# Side-chain requirements of a minibinder against a winged-helix response regulator

## The covered surface

The surface that the binder covers is formed by a helix near the target's N-terminus, a loop near its C-terminus and the start of the helix that follows that loop. It has a largely nonpolar middle with charged residues at the edges. The target is a two-component transcriptional regulator of the winged helix family from the Microgenomates group, and the binder is a helical protein of 90 residues. All structures and binding effects described here are computed rather than measured.

Target sequence: MKRVLIVDDDSDLLKLYKQAFLNASFLVDDVSTIPSAEKLIASKKYDLILLDLLFPSTDTLSTIRFIRNKNTLNSETPILVLTNLETGEKTKKALEYGANECLFKVTQTPGAITKTALRLIGNNHSYTNH

Starting binder sequence: MNVENMSFDEIDDLINDLMKRIHKGDKEAAKELKEVSEQLFEINPETFDMYAKFLIKLLGGPEQLVIKNSRDAYDKLAIVFKELEKELDQ

Structure prediction before any mutation:
Amino acid sequence: MKRVLIVDDDSDLLKLYKQAFLNASFLVDDVSTIPSAEKLIASKKYDLILLDLLFPSTDTLSTIRFIRNKNTLNSETPILVLTNLETGEKTKKALEYGANECLFKVTQTPGAITKTALRLIGNNHSYTNH
Amino acid sequence: MNVENMSFDEIDDLINDLMKRIHKGDKEAAKELKEVSEQLFEINPETFDMYAKFLIKLLGGPEQLVIKNSRDAYDKLAIVFKELEKELDQ
């Protein structure tokens, strides 16, 4: 079974995303704070990390850098960003810092999100070593 | 617009397309999504319950999601579509 970490401070959306991934046969860990997310990322291997870009008083871009640190279990784990920002500087920087894809929340059904997640996990199998 | 013979994936793709069109200001897409939701309530209540919660959260106001049952979700979603259609008619 594939394991996903869902990080979003909106408790209603967190529950809805969790149910969508459970229905797609994922094991799900969900957290509503960045410190809790970072603890899990340091201690468990995930097949995908679903990350909300906007947290109050927290720099989520720093979290992407934390995940990409080669000393973590998740340095190469696919990162799918969900955001209320349709386009802009922050979404461009998220991709630059190592997010694999950014999706605009308001236009994404639960099924669309899980399909994107599965695609990103499949693409991760295709990467090559040097 | 007849969802009775559609698979779950087909319904999900349809709703996703309609949400994108609504975001771009397409008022006919809002009417179509309302019709899809009404059909789902009658023929696939499990799928309806999931999408109703989702649509109320994303298309409605910033309020917390409190839904007692499927009828309550249906009634709240009807209000969401009524307000959405008014906003799109401007």
């Amino acid at each position: 079974m594939k394991r996903v970490l869902i990080v979003d401070d909106d408790s209603d959306l967190l529950k809805l995303y969790k149910q969508a991934f459970l229905n797609a046969s994922f094991l799900v860990d969900d957290v509503s704070t960045i410190p809790s997310a970072e603890k899990l990322i340091a201690s468990k291997k995930y097949d995908l990390i679903l990350l909300d870009l906007l947290f109050p008083s927290t720099d989520t871009l720093s979290t992407i850098r934390f995940i990409r640190n080669k000393n973590t279990l998740n340095s190469e784990t696919p990162i799918l960003v969900l955001t209320n920002l349709e386009t802009g500087e922050k979404t461009k920087k998220a991709l630059e810092y190592g997010a694999n894809e950014c999706l605009f929340k308001v236009t994404q059904t639960p099924g669309a999100i899980t399909k994107t997640a599965l695609r990103l996990i499949g693409n991760n199998h295709s990467y090559t070593n040097h | 617009m007849n969802v009775e013979n559609m698979s779950f994936d087909e319904i999900d793709d349809l709703i996703n397309d309609l949400m994108k069109r609504i975001h771009k200001g397409d008022k006919e897409a809002a009417k179509e999504l309302k019709e899809v939701s009404e059909q789902l309530f009658e023929i696939n209540p499990e799928t309806f319950d999931m999408y109703a919660k989702f649509l109320i959260k994303l298309l409605g106001g910033p309020e917390q999601l409190v839904i007692k049952n499927s009828r309550d979700a249906y009634d709240k979603l009807a209000i969401v579509f009524k307000e959405l259609e008014k906003e799109l008619d401007q």

In the starting design, the binder's first helix follows the target loop, with binder Asp12 and Asn16 hydrogen-bonded to target Thr109. Its third helix lies against target Leu13, Leu16 and Pro110. Each variant is made from the best design so far and compared with it.

## The third helix and the target's leucines

The M50F variant looks like a large improvement in predicted binding. Met50, in the binder's third helix, only grazes target Leu16 and Asn23, whereas Phe50 rests against target Leu16, Gln19 and Pro110. The rigid ring probably fills the space between these residues better than a flexible methionine. Elsewhere, binder Met19, His23 and Leu58 gain packing against target Val106, Glu86 and Leu13, respectively. The swap is carried forward.

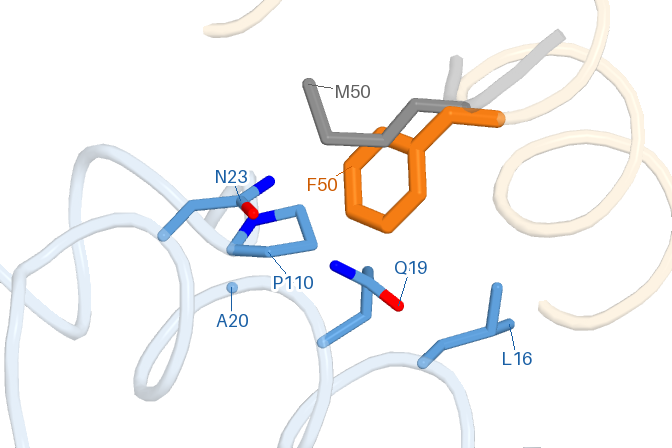
M50F is shown near target Leu16, Gln19 and Pro110, with the old side chain gray, the new one orange and target residues blue. Throughout, dashed lines are the polar contacts of just the one model drawn; the description keeps to bonds found in a majority of the models.

Together, T47I, L58Q and L59F are predicted to weaken the interaction. Of these third-helix positions, only 58 contacts the target steadily: its leucine lies against target Leu13, while glutamine instead hydrogen-bonds to the backbone of target Lys105. Binder Met19 also leaves target Val106. The polar bond may be a poor exchange for nonpolar packing, although L58Q is not tested alone.

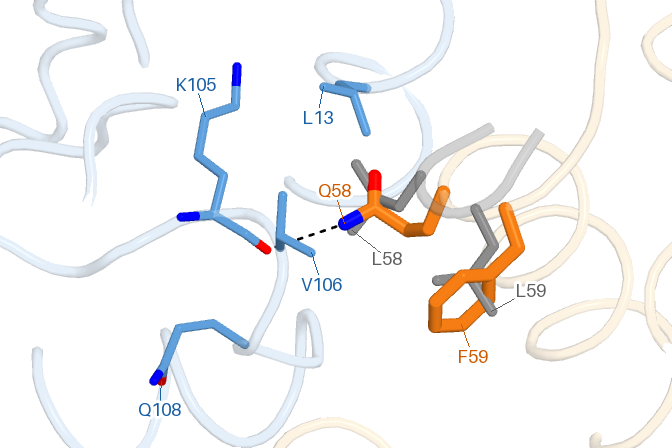
L58Q and L59F are shown with target Leu13, Lys105, Val106 and Gln108.

## Polar contacts along the binder's helices

With D9E, D12F and K53R, the modelled grip on the target loosens greatly. No reliable binding arrangement emerges, so only the old contacts can guide interpretation. Binder Asp9 skims target Lys115 and binder Lys53 leans on target Leu16, but binder Asp12 hydrogen-bonds to target Thr109 and the backbone of Gly111 and Ala112. A carboxylate suits the exposed amides at the start of a helix, and phenylalanine cannot bond to them, which may contribute to the loss.

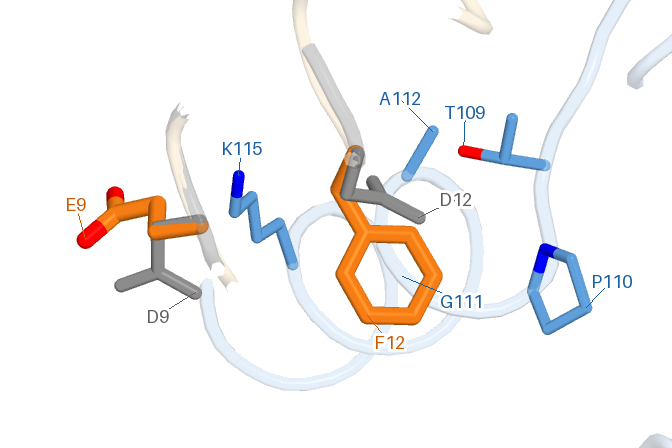
D12F and D9E are laid onto the earlier design's pose beside target Thr109, Gly111, Ala112 and Lys115.

In the prediction, D13S renders the binder about as sticky as before. Binder Asp13, in the first helix, forms a salt bridge with target Lys115, which serine hardly reaches, and binder Leu58 gains contact with target Val106. The bridge appears dispensable, as ion pairs at an interface edge often are. The best design so far keeps Asp13.

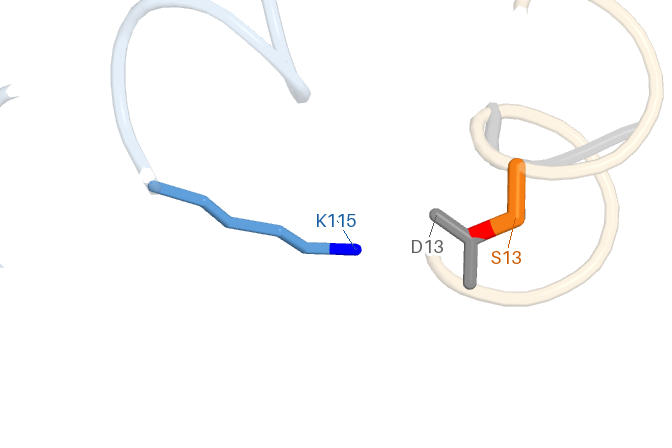
D13S is shown beside target Lys115.

The K53E variant looks like a step backward in computed binding. Like the lysine, this third-helix glutamate lies against target Leu16, and it adds a salt bridge to target Lys15. Binder Phe54 also reaches target Leu16, but binder Asp12, Met19 and Leu58 lose packing against target Thr109, Val106 and Leu13. These scattered losses may outweigh the new ion pair.

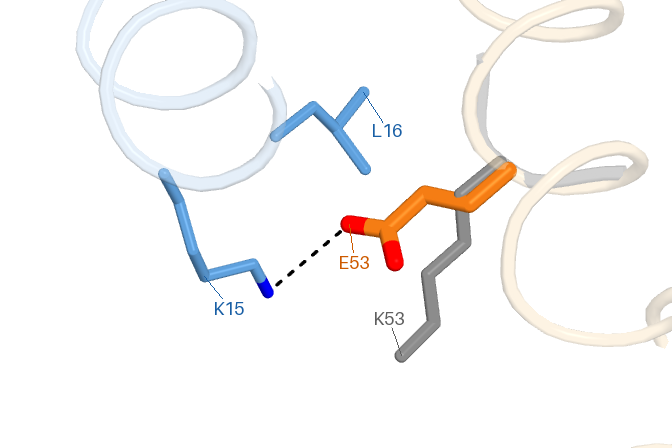
K53E is shown with target Lys15 and Leu16.

The combination of D13N, N16L, H23E and K53E sharply weakens the predicted interaction, leaving the binder without a dependable placement. In the first helix, leucine cannot reproduce the bond from Asn16 to the backbone of target Thr109. Glutamate at position 23 would put an acid beside target Glu86, the histidine's hydrogen-bond partner. Either could add to the cost already seen for K53E.

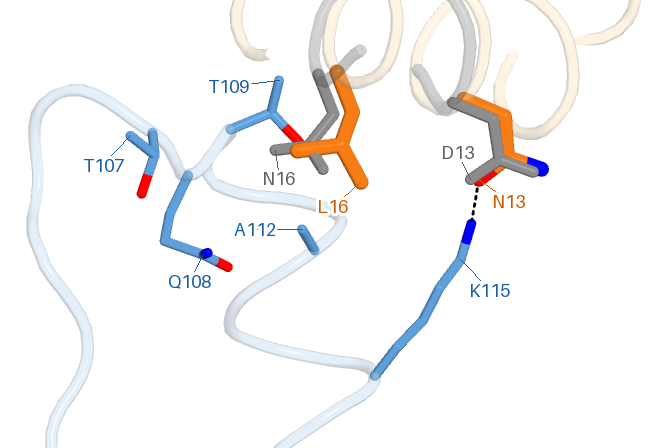
N16L and D13N are shown near target Thr107, Thr109 and Lys115.

The expected grip of the D9G, H23F, Y51N and F54T variant is much looser, and its position on the target is uncertain. Beforehand, binder Tyr51 and Phe54 cover target Thr109, with Phe54 also meeting Pro110. Smaller polar residues would probably leave this patch poorly covered, while phenylalanine at position 23 cannot hydrogen-bond to target Glu86. The individual costs cannot be separated.

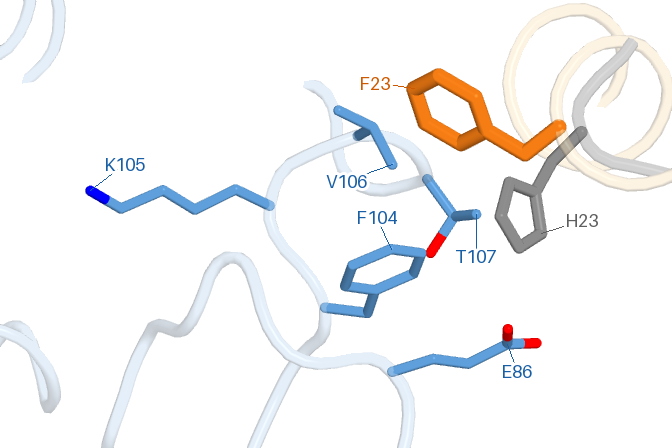
H23F is laid onto the earlier design's pose among target Glu86, Phe104 and Thr107.

## The target's acidic edge and neighbouring positions

In the model, D12S, N16G, K57G and L65F render the binder far less sticky, with no convincing complex. The swaps affect both sides of the site. Binder Asp12 and Asn16 normally hold target Thr109, while binder Lys57 pairs with target Asp10 and Asp12, and the binder's loop residue Leu65 also meets target Asp12. The glycines remove side-chain contacts and may destabilize their helices as well.

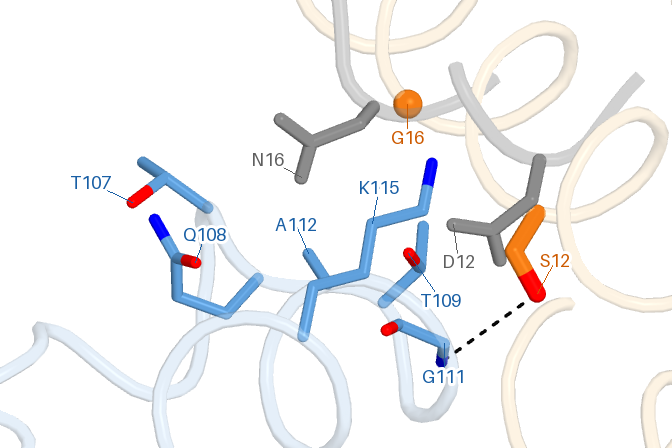
D12S and N16G are shown near target Thr109, Gly111 and Ala112.

The D12N, K53I and L65Q variant looks like a long step backward in predicted binding, and it too cannot be placed reliably. Asparagine keeps the shape of binder Asp12 but lacks its charge, which might matter beside target Gly111 and Ala112. That reading is tentative, because binder residues touching target Leu16 and Asp12 change at the same time.

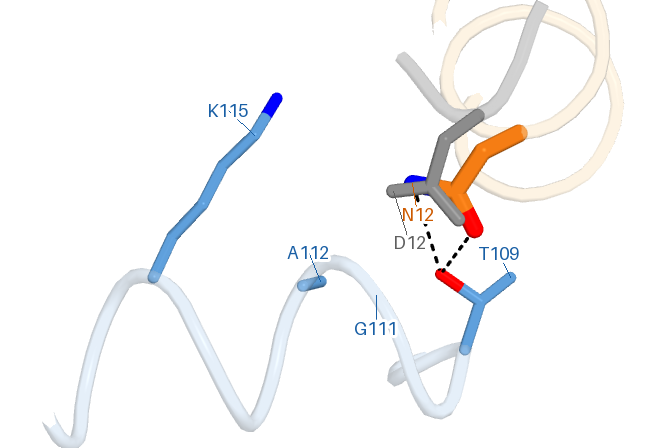
D12N is shown with target Thr109, Gly111, Ala112 and Lys115.

On its own, K53N weakens the computed interaction. The shorter asparagine scarcely reaches target Leu16, and although binder Phe54 picks up that residue, binder Leu65 loses its packing and backbone hydrogen bond with target Asp12. Since glutamate also fares worse here despite keeping the Leu16 contact, lysine's length or positive charge may help seat the binder as a whole.

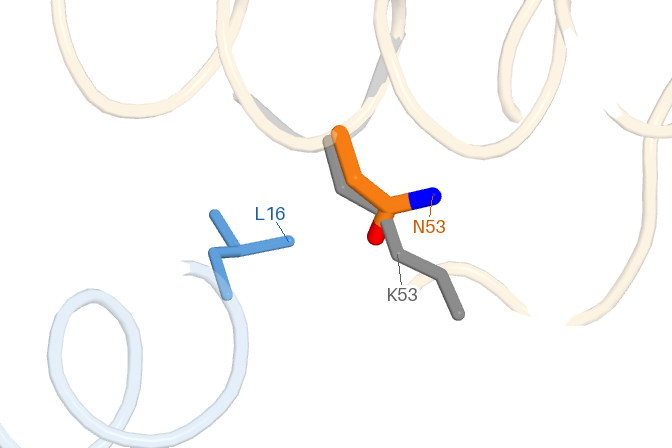
K53N is shown beside target Leu16.

With F8Y, Q64K and V66N, the predicted grip tightens. Binder positions 8, in the first helix, and 66, in the loop after the third, have no lasting target contact before or after. Lys64 keeps the glutamine's hydrogen bond to target Ser11, and binder Leu58 gains packing against target Lys105. A positive charge near the target's aspartates is a plausible benefit, but no swap is isolated. All three are carried forward.

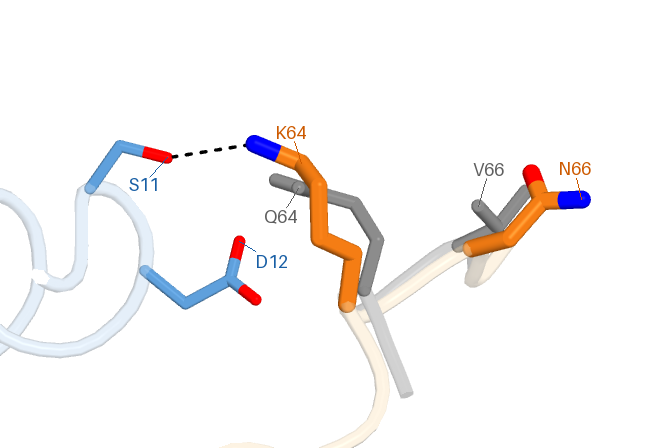
Q64K and V66N are shown with target Ser11 and Asp12.

By computation, F54L, K57Y and L65F render the binder much less sticky. Binder Leu54 still meets target Thr109 and Pro110. Tyr57 hydrogen-bonds to target Asp10, but the lysine's salt bridges to target Asp10 and Asp12 are gone. Phe65 touches target Asp12 without the former backbone hydrogen bond. Poorer pairing with this acidic edge is a likely contributor, possibly alongside the smaller side chain at position 54.

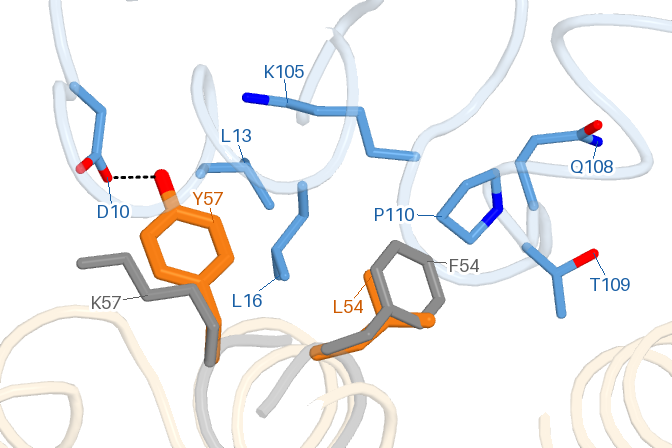
F54L and K57Y are shown near target Asp10, Leu13, Thr109 and Pro110.

## The periphery of the interface

The T47V variant looks essentially unchanged in predicted binding. Valine replaces a hydroxyl with a methyl group in the binder's third helix, and neither residue makes a persistent target contact, which fits the neutral result. Thr47 stays.

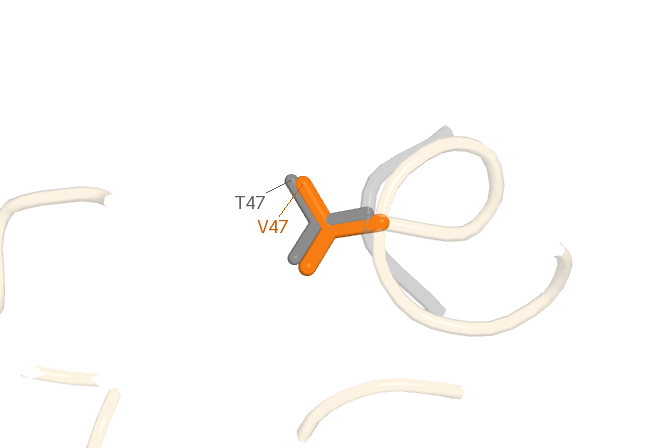
T47V is shown with no target residue close enough to be drawn.

Taken together, E4K, P45L, L59Y and E63K strengthen the modelled interaction. Binder positions 4 and 45 remain without steady contacts, Tyr59 only brushes target Val106, and loop position 63 barely reaches target Asp12 with either side chain. Elsewhere, binder Met19 shifts from target Val106 to Gln108 and Thr109, binder His23 gains target Val106, and binder Asp12 loses its bond to target Gly111. These contacts do not clearly explain the gain, although less negative charge near the acidic edge could help. All four swaps are carried forward.

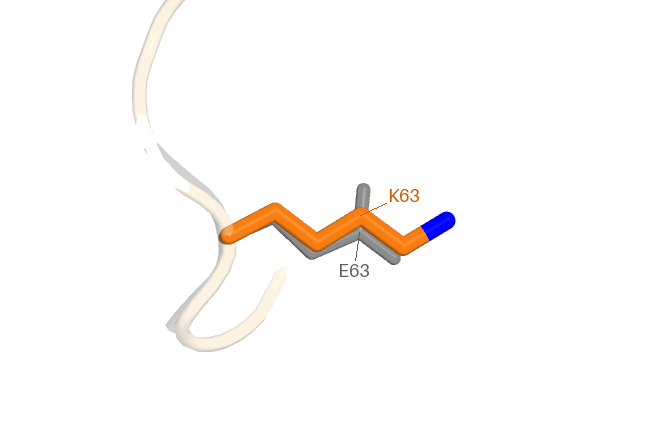
E63K is shown without target residues, none being close enough to draw.

## The patches around target Leu16 and Phe104

The computed grip of the D12K, F50Y and L65E variant loosens severely, and no trustworthy complex results. Lysine reverses the binder's charge beside target Thr109 and Ala112, tyrosine adds a hydroxyl to the ring near target Leu16 and Pro110, and glutamate brings an acid toward target Asp12. Each could be harmful, so tyrosine's own effect remains unknown.

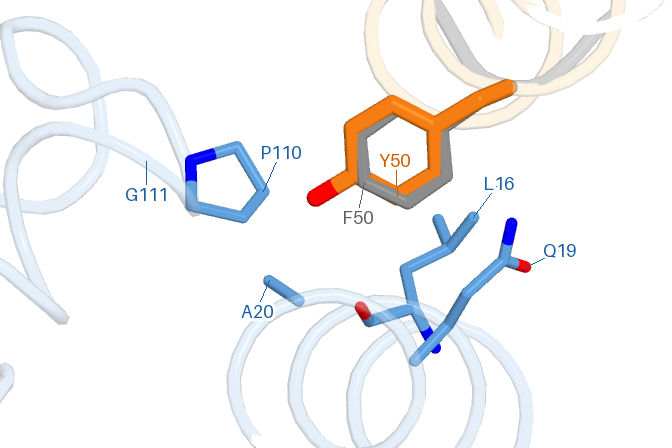
F50Y is laid onto the earlier design's pose near target Leu16, Gln19 and Pro110.

As modelled, D9Y, H23Y, F50N and L65N render the binder far less sticky. Binder Tyr23 preserves the histidine's contacts, including the hydrogen bond to target Glu86, and Tyr9 has no stable partner. Asn50, however, retains only a glancing contact with target Leu16. The binder's loop also disengages, with Asn65 leaving target Asp12 and Lys64 losing target Ser11 and Asp12. The contacts point toward positions 50 and 65 without establishing a cause.

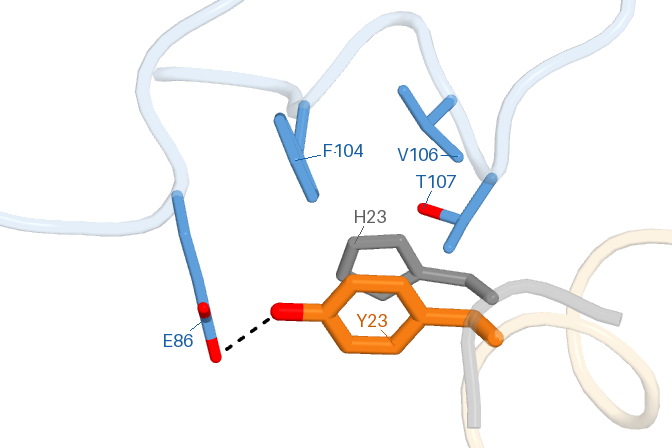
H23Y is shown with target Glu86, Phe104, Val106 and Thr107.

The D13N, F50L and K53E variant looks like a major setback for predicted affinity. Binder Asn13 gives up the bridge to target Lys115, and both Leu50 and Glu53 merely graze target Leu16. Losing that bridge is tolerated in D13S, and K53E alone costs less than this combination. Leucine may therefore be too small to replace the ring, despite being hydrophobic.

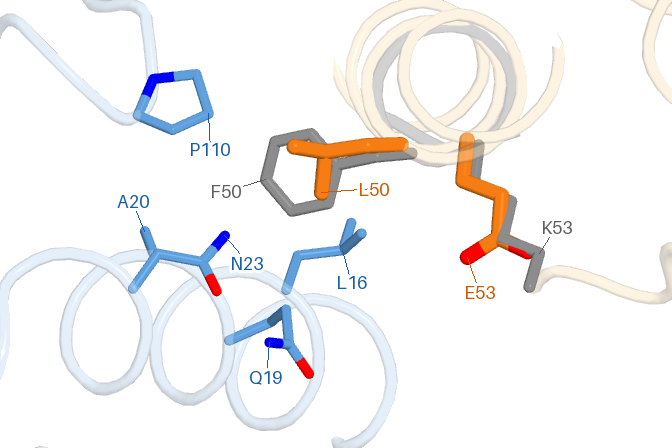
F50L and K53E are shown near target Leu16, Gln19 and Pro110.

The joint effect of H23I, F50L, L58Y and K63N is to weaken the predicted interaction greatly, leaving the bound arrangement unresolved. Isoleucine cannot make the histidine's bond to target Glu86, and the ring at binder position 50 is again absent. Tyrosine adds bulk where binder Leu58 meets target Val106, and asparagine removes a positive charge from the binder's loop. Any of these may contribute.

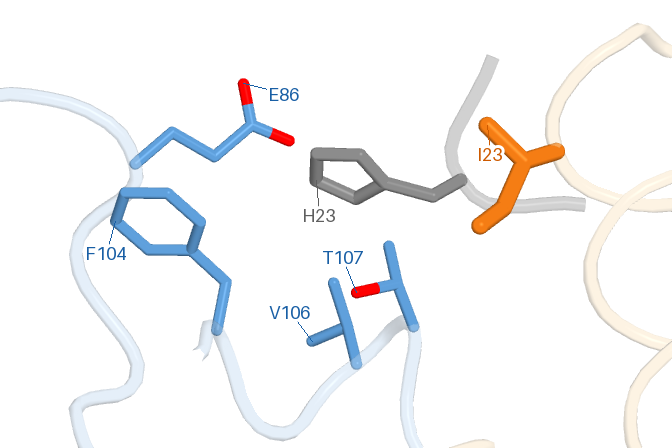
H23I is shown with target Glu86, Phe104, Val106 and Thr107.

## The interface as a whole

The best design overall combines M50F with F8Y, Q64K and V66N, and with E4K, P45L, L59Y and E63K. It is predicted to bind far better than the starting design, and its interface is modelled with confidence.

Final binder sequence: MNVKNMSYDEIDDLINDLMKRIHKGDKEAAKELKEVSEQLFEINLETFDFYAKFLIKLYGGPKKLNIKNSRDAYDKLAIVFKELEKELDQ

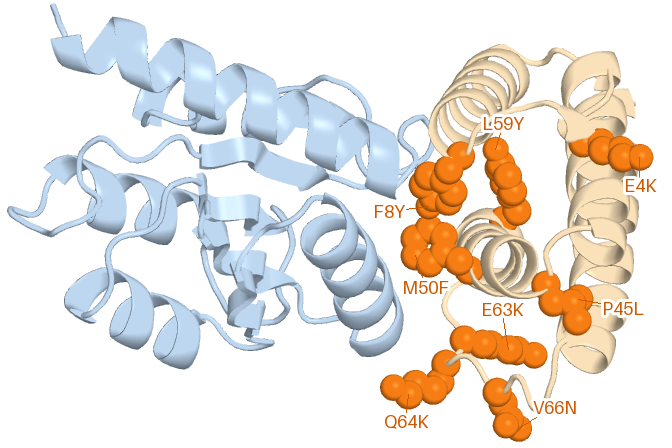
The final complex is shown with the target pale blue, the binder pale orange and side chains that differ from the start as orange spheres.

The predictions favor a binder that covers the target's nonpolar middle with aromatic side chains. The clearest case is phenylalanine at binder position 50, against target Leu16, Gln19 and Pro110, with binder Phe54 alongside. Lysine is preferred to glutamate or asparagine at position 53.

Support for the other positions comes from contacts and combined swaps, and is less certain. On the first helix, the favored design has Asp12 and Asn16 bonding around target Thr109, Met19 lying along the target loop, and a hydrogen-bonding ring, His23, by target Glu86 and Phe104. It keeps nonpolar Leu58 against target Val106, and meets the acidic edge with Lys57, Lys64 and the backbone of Leu65. Binder positions 13 and 47 tolerate the modest swaps tried singly.

The predictions disfavor combinations that shrink the central rings, replace binder Asp12 or strip contacts from the acidic edge. They also caution against gaining a salt bridge or hydrogen bond at the expense of existing packing.